# Nanobody design against a DUF6950 domain-containing protein from Hyphomicrobiales

Target sequence: MRETDALDDYLSEERNHPFEWSSRRNGDCQLFLAGWVERIGWPGAGLPWRNRYSNENEARILLGERGGAVSAWCDLLGPPRMGSAARRGDVGQMAVDGWHLGMICTGTMWVIRAGEGGIRFVRPRTEIIVWDVGFS

Starting nanobody (the binder), numbered sequentially along the chain: EVQLVESGGGQVETGGSLRLSCQASGSTSLIKAYAWFRQRPGKEREFVATINLIRGVPTYGSSVKGRFTISRDNAKSTVYLQMNSLKPEDTAVYYCYALWGDNESWGQGTQVTVSS

Structure prediction before any mutation:
Amino acid sequence: MRETDALDDYLSEERNHPFEWSSRRNGDCQLFLAGWVERIGWPGAGLPWRNRYSNENEARILLGERGGAVSAWCDLLGPPRMGSAARRGDVGQMAVDGWHLGMICTGTMWVIRAGEGGIRFVRPRTEIIVWDVGFS
Amino acid sequence: EVQLVESGGGQVETGGSLRLSCQASGSTSLIKAYAWFRQRPGKEREFVATINLIRGVPTYGSSVKGRFTISRDNAKSTVYLQMNSLKPEDTAVYYCYALWGDNESWGQGTQVTVSS
């Protein structure tokens, strides 16, 4: 049996939660990342956004005020990782038709907040902008 | 239990500066982050700034970035908000916030009024 880590625990907790805009339960794809980094050394990461929006349009406006999702994450975590492959626990942003999908690296795949609720493991076909969060 | 008391509010002209302080007491060793929120007249409470005590990295709301600076003095269990280049739109009640353990605490608020 492999040893569980903080990411395994986080994903187990989030597996049964619905997709929700601006939820304290990390219900959308950006707050899903905020909940993860809060657990591992960035307490308060989600404070700028929680309870500030209730639908996609409002979320896009709020993120637009910060220059978009990539800019918002750079403000928190500093510059993206350079010259290295993503490692387990890293957070990422992938551009999708004019917006960004937030994701967490599991080491071999990536995990996202699924639109129908819970989480989904994916292998992205597009380049991902990645931040080191100090987990691995 | 963490209690927070704000001070330093007041009236200032546009372009002026103020420094808010927030003294924490009680179980202050459990505090993981401090933040400032504000409530402008007729608006919902909004995020202003936060500082993560584990990493020491501040984050700011878009309307105050570049003008406001959050800092802390851990020995005194105190968090500060330096507000420069103040605008009438910054008129609000400012609330101190602390995240400690699995709990949060709010101060009672301090009024900041920026006149034209």

All structures and binding changes described here come from computer prediction, and none has been measured at the bench.

## Around the target's Gly41–Pro43 loop

The first mutant is Arg55Ser, in the binder's CDR2. Arg55 hydrogen-bonds to the backbone of target Gly41 and lies against target Trp42. Computed binding goes down, and the mutant has no reliable placement on the target. Serine can donate a hydrogen bond, but it probably lacks the reach to do so here while also covering the tryptophan.

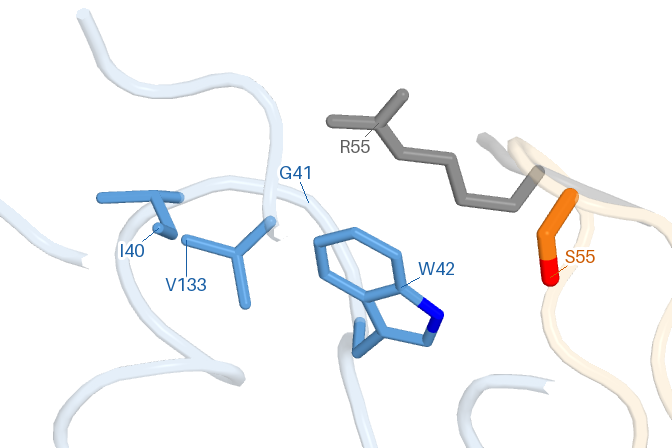
Arg55Ser beside target Gly41 and Trp42, with the old side chain in gray, the new one in orange and target residues in blue. Each close-up shows one of several predicted models, with close polar atoms joined by dashes; the text follows the consensus of the predictions, so the two can differ.

Ala33Phe changes a CDR1 residue whose methyl group rests on target Pro43. The swap is predicted to destabilize the complex severely, and no convincing pose emerges. Aromatic rings often stack well on proline, but a gap that fits an alanine likely has no room for one.

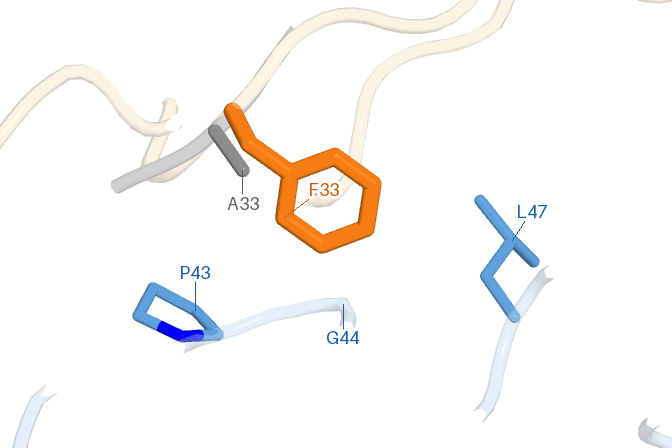
Ala33Phe with target Pro43, Gly44 and Leu47.

Arg55Gly returns to the binder arginine that touches target Gly41 and Trp42. By the model, this mutant is less likely to bind, and its position is uncertain. Serine and glycine both remove the long side chain, which suggests that its reach and its hydrogen-bonding tip matter.

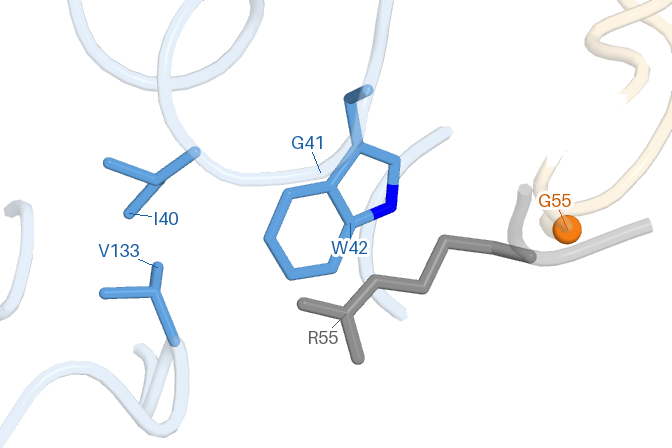
Arg55Gly with target Ile40, Gly41, Trp42 and Val133.

The next mutant combines Ala35Trp in CDR1, Asn52Met in CDR2 and Leu99Phe in CDR3. Ala35 only grazes target Leu47, Asn52 hydrogen-bonds to the target's Gly41 backbone and touches Trp42 and Pro43, and Leu99 leans on Pro43. Computed binding drops steeply, with no dependable pose. Crowding by the new aromatic rings is plausible, though no single swap can be blamed.

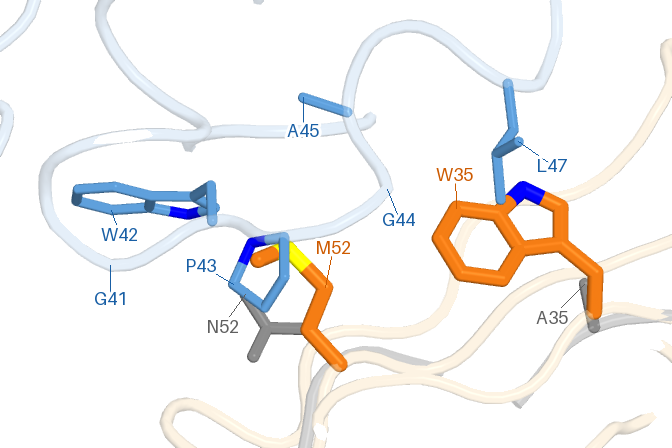
Asn52Met and Ala35Trp laid onto the parent's pose, near target Gly41 through Ala45 and Leu47.

Ala35Pro alters just the binder alanine that brushes target Leu47. It is predicted to destabilize the complex greatly, and the model cannot settle on an arrangement. So faint a contact hardly explains this. Proline removes a backbone NH and may distort the strand that supports the binding face.

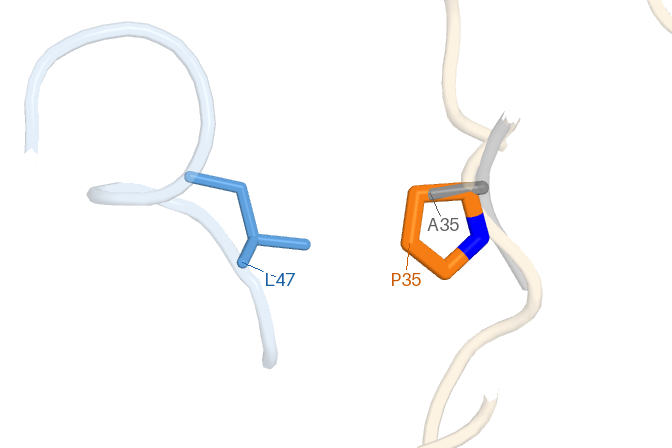
Ala35Pro laid onto the parent's pose, beside target Leu47.

Lys32Met, Ala33Val and Ala35Ile come together in CDR1, where Lys32 and Ala33 sit against target Pro43 and Ala35 is just within reach of target Leu47. The model finds this mutant far less likely to bind and gives it no trustworthy pose. Branched side chains may be too bulky for the two alanine sites, although the loss of the lysine could also contribute.

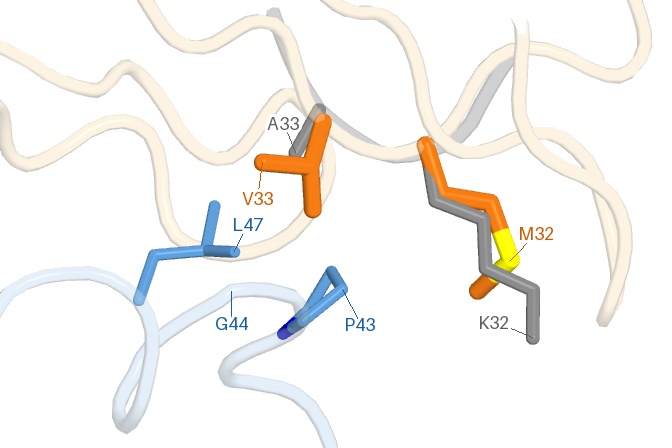
Lys32Met and Ala33Val laid onto the parent's pose, with target Pro43, Gly44 and Leu47.

## CDR2 and the target's Leu76

Thr50Ser and Thr59Val change two CDR2 residues with only marginal contacts, Thr50 with target Gly44 and Leu47, and Thr59 with target Pro48, Arg66 and Leu76. Computed binding goes up, and this mutant becomes the parent sequence. Ser50 still only skims Leu47, but Val59 now nestles against the target's helical Leu76, and binder Val57 meets target Trp42. Valine has threonine's shape with a methyl in place of the hydroxyl, which should suit a leucine neighbor, but the two swaps share the credit.

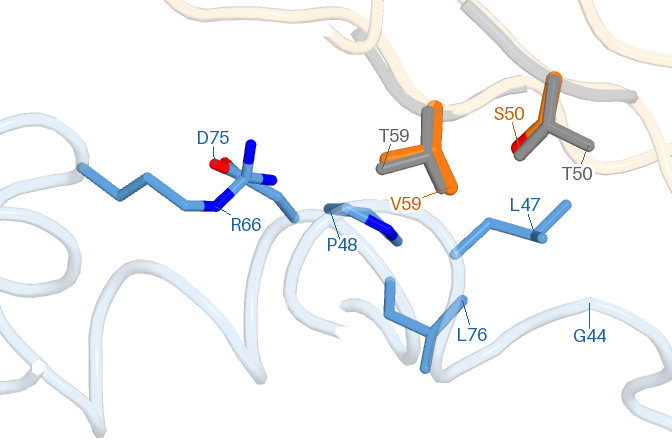
Thr59Val and Thr50Ser with target Gly44, Leu47, Pro48, Arg66 and Leu76.

Ala33Phe, Val59Ile and Glu104Lys are then made on the new parent sequence. Ala33 touches target Pro43, Val59 touches target Leu76, and Glu104 in CDR3 has no consistent partner. The set is predicted to destabilize the complex badly, leaving the pose unresolved. Ala33Phe was similarly damaging alone, so we learn little about the other two swaps.

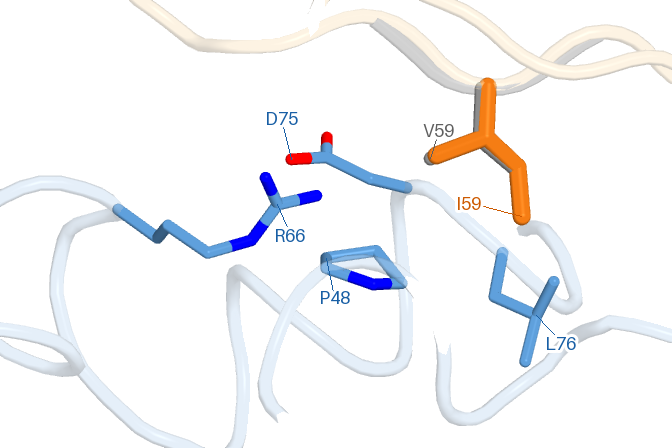
Val59Ile laid onto the parent's pose, with target Pro48, Arg66, Asp75 and Leu76.

## CDR2 along the target's Gly41–Ala45 stretch

Asn52Met is now tried alone, in a parent sequence where Asn52 lies against target Pro43. Computed binding goes down, and the binder is not placed with any certainty. The contacts do not explain this, since methionine should be a reasonable neighbor for proline.

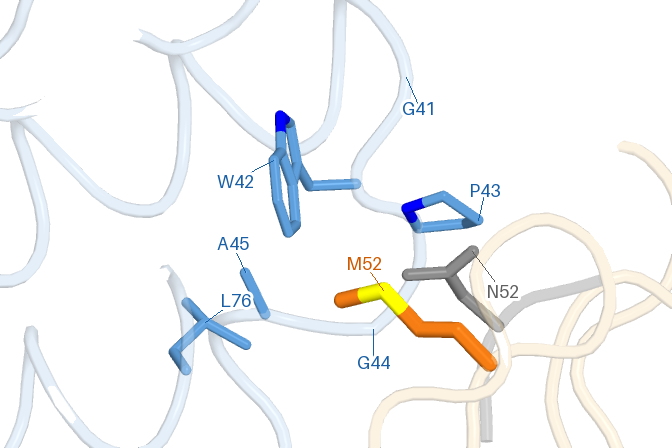
Asn52Met with target Gly41 through Ala45 and Leu76.

Another mutant joins Asn52Met with Ile54Asn, also in CDR2, and Leu99Ile. All three old residues touch target Pro43, and Ile54 also covers target Gly41. Together the swaps are predicted to stabilize the complex, and all are carried forward. Met52 spreads across target Trp42, Pro43 and Ala45, Asn54 hydrogen-bonds to the Gly41 backbone, and Ile99 makes only light contact with Pro43, Gly44 and Leu47. Elsewhere, binder Ser62 comes against target Glu65, while binder Val57 leaves Trp42.

Methionine's value evidently depends on its company. Perhaps Asn54 anchors the loop with a polar contact and lets Met52 settle onto the nonpolar surface, though Ile99 may also play a part.

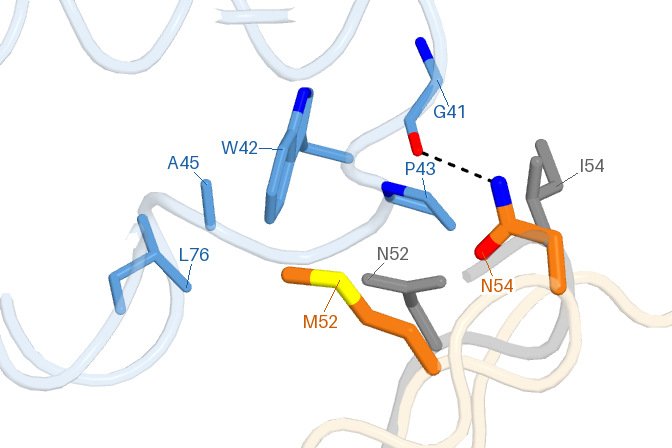
Asn52Met and Ile54Asn with target Gly41, Trp42, Pro43, Ala45 and Leu76.

Pro58Lys replaces a CDR2 residue that has no regular contact with the target. By the model, the mutant is more likely to bind, and it takes over as the parent sequence. Lys58 only brushes target Asp75, too little to account for the gain. Attraction to that acidic side chain, or a backbone freed from proline, may be responsible.

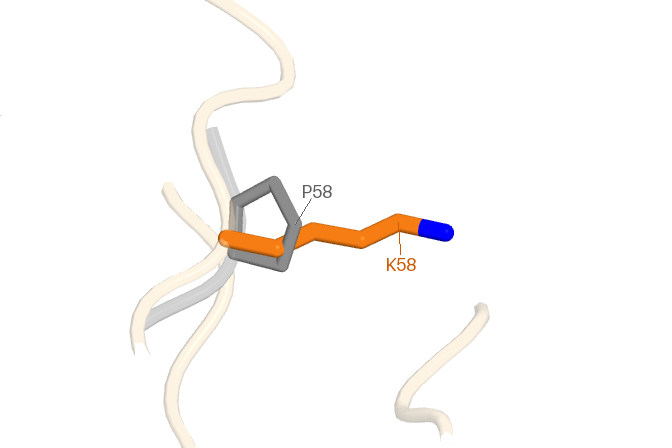
Pro58Lys, with no target residue close enough to be drawn.

Met52Asn, Asn54Tyr and Arg55Tyr rework the tip of CDR2. Met52 by now touches target Leu76 as well as Trp42, Pro43 and Ala45, while Asn54 and Arg55 both hydrogen-bond to the target's Gly41 backbone, with Arg55 also against Trp42. Computed binding falls sharply, and no credible pose remains. The mutant gives up the methionine's broad coverage along with both residues that hold Gly41, and rigid tyrosines probably cannot reproduce that geometry.

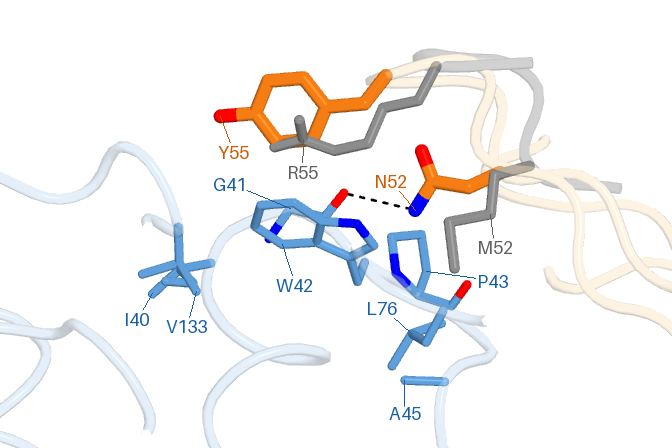
Met52Asn and Arg55Tyr with target Ile40 through Pro43, Ala45, Leu76 and Val133.

## Near the target's Gly44 and Leu47

Ser50Leu enlarges a CDR2 residue that scarcely reaches target Leu47. The swap is predicted to stabilize the complex and joins the parent sequence. Leu50 sits against target Gly44, binder Ile99 closes onto target Pro43, and framework Ser62 gains a hydrogen bond to target Glu65. Glycine leaves space above the backbone, and leucine likely fills it better than serine or threonine can.

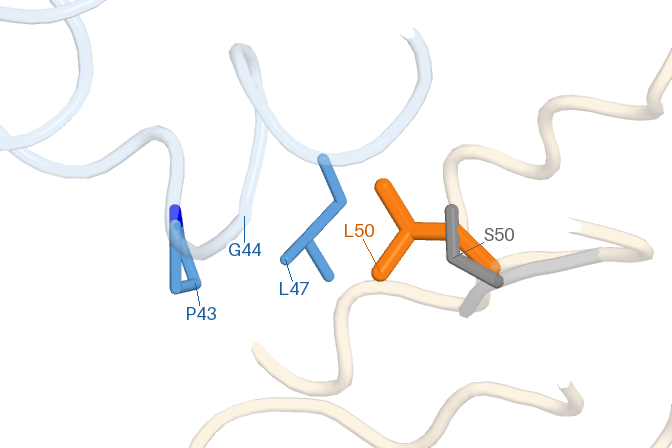
Ser50Leu with target Pro43, Gly44 and Leu47.

Leu30Ser in CDR1 is then combined with Leu50Thr and Val59Thr. Leu30 has no steady partner, Leu50 rests on target Gly44, and Val59 at this stage only skims target Pro48, Arg66 and Leu76. Computed binding goes down. Ser30 stays clear of the target, Thr59 keeps the same faint contacts, and Thr50 merely grazes Gly44 and Leu47. The lost packing at position 50 is the likeliest cause, though this mutant does not isolate it.

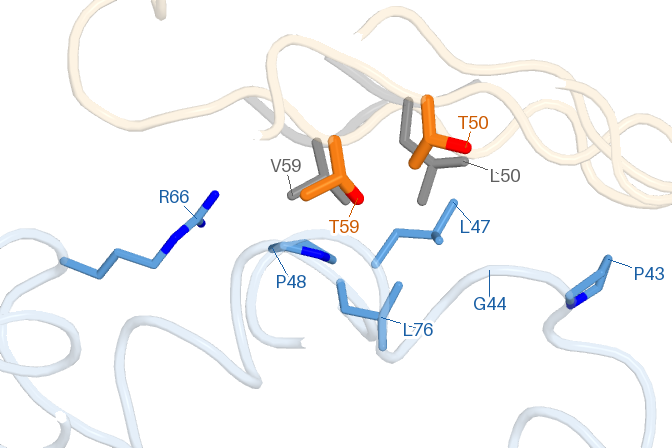
Leu50Thr and Val59Thr with target Gly44, Leu47, Pro48, Arg66 and Leu76.

Ala35Tyr, Arg55Tyr and Ile99Leu touch all three CDRs. Ala35 lies at the edge of target Leu47, Arg55 engages target Gly41 and Trp42, and Ile99 meets target Pro43. This mutant is much less likely to bind, by the model, and lacks a well-defined pose. Leu99 was tolerated in earlier parents, so suspicion falls on the tyrosines, at two positions where every replacement tried has accompanied a loss.

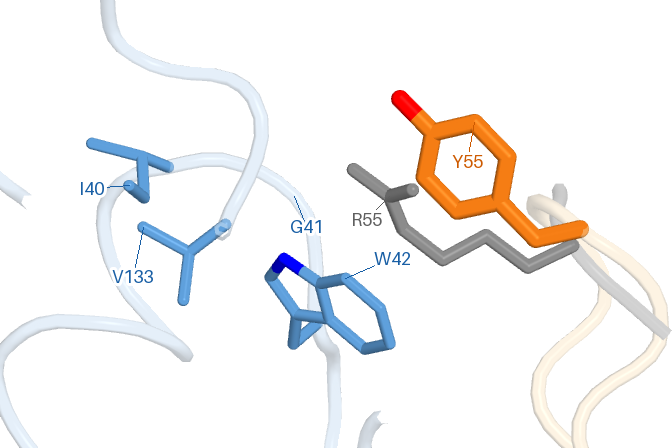
Arg55Tyr laid onto the parent's pose, with target Ile40, Gly41, Trp42 and Val133.

## What the target asks of a binder

The best design is the parent sequence reached with Ser50Leu. It differs from the start by Thr50Leu, Asn52Met, Ile54Asn, Pro58Lys, Thr59Val and Leu99Ile. Its computed binding is far higher, and its interface is predicted with confidence.

Final sequence: EVQLVESGGGQVETGGSLRLSCQASGSTSLIKAYAWFRQRPGKEREFVALIMLNRGVKVYGSSVKGRFTISRDNAKSTVYLQMNSLKPEDTAVYYCYAIWGDNESWGQGTQVTVSS

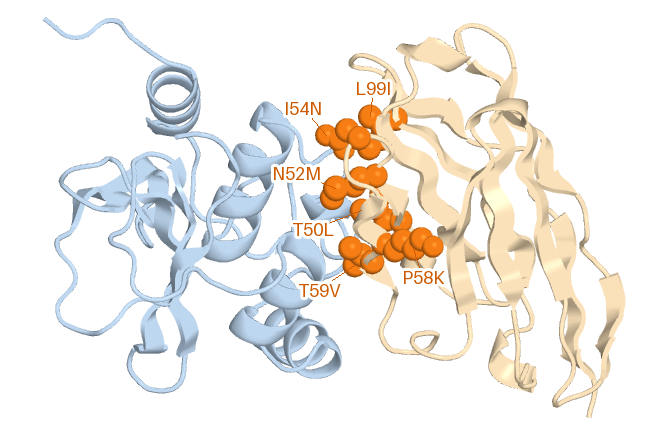
The final complex, with the target in pale blue, the binder in pale orange and the side chains that differ from the start as orange spheres.

The predictions favor a binder that grips the target's Gly41–Gly44 loop with both hydrogen bonds and close packing. Binder Asn54 and Arg55 hold the Gly41 backbone, and the arginine also covers Trp42. Binder Lys32, Ala33 and Ile99 surround Pro43. Longer nonpolar side chains suit binder positions 50 and 52, with leucine over Gly44 and methionine across Trp42, Pro43, Ala45 and Leu76, although methionine is favored only alongside Asn54 and Ile99. Lys58 is preferred to proline for unclear reasons, and Val59 is favored only as part of a pair of swaps.

Other contacts are retained but never tested by a swap. Binder Phe37, Phe47 and Tyr97 cover the target's helical Leu47, with Phe47 also touching Pro48. On the polar side, the backbone of binder Tyr60 hydrogen-bonds to target Arg66, binder Ser62 hydrogen-bonds to target Glu65, and binder Lys65 forms a salt bridge with target Asp75.

The predictions argue against shortening binder Arg55, putting phenylalanine at 33 or putting proline at 35. Other bulky residues at 33 and 35, and tyrosines at 54 and 55, also look unfavorable, although that evidence comes only from combined swaps.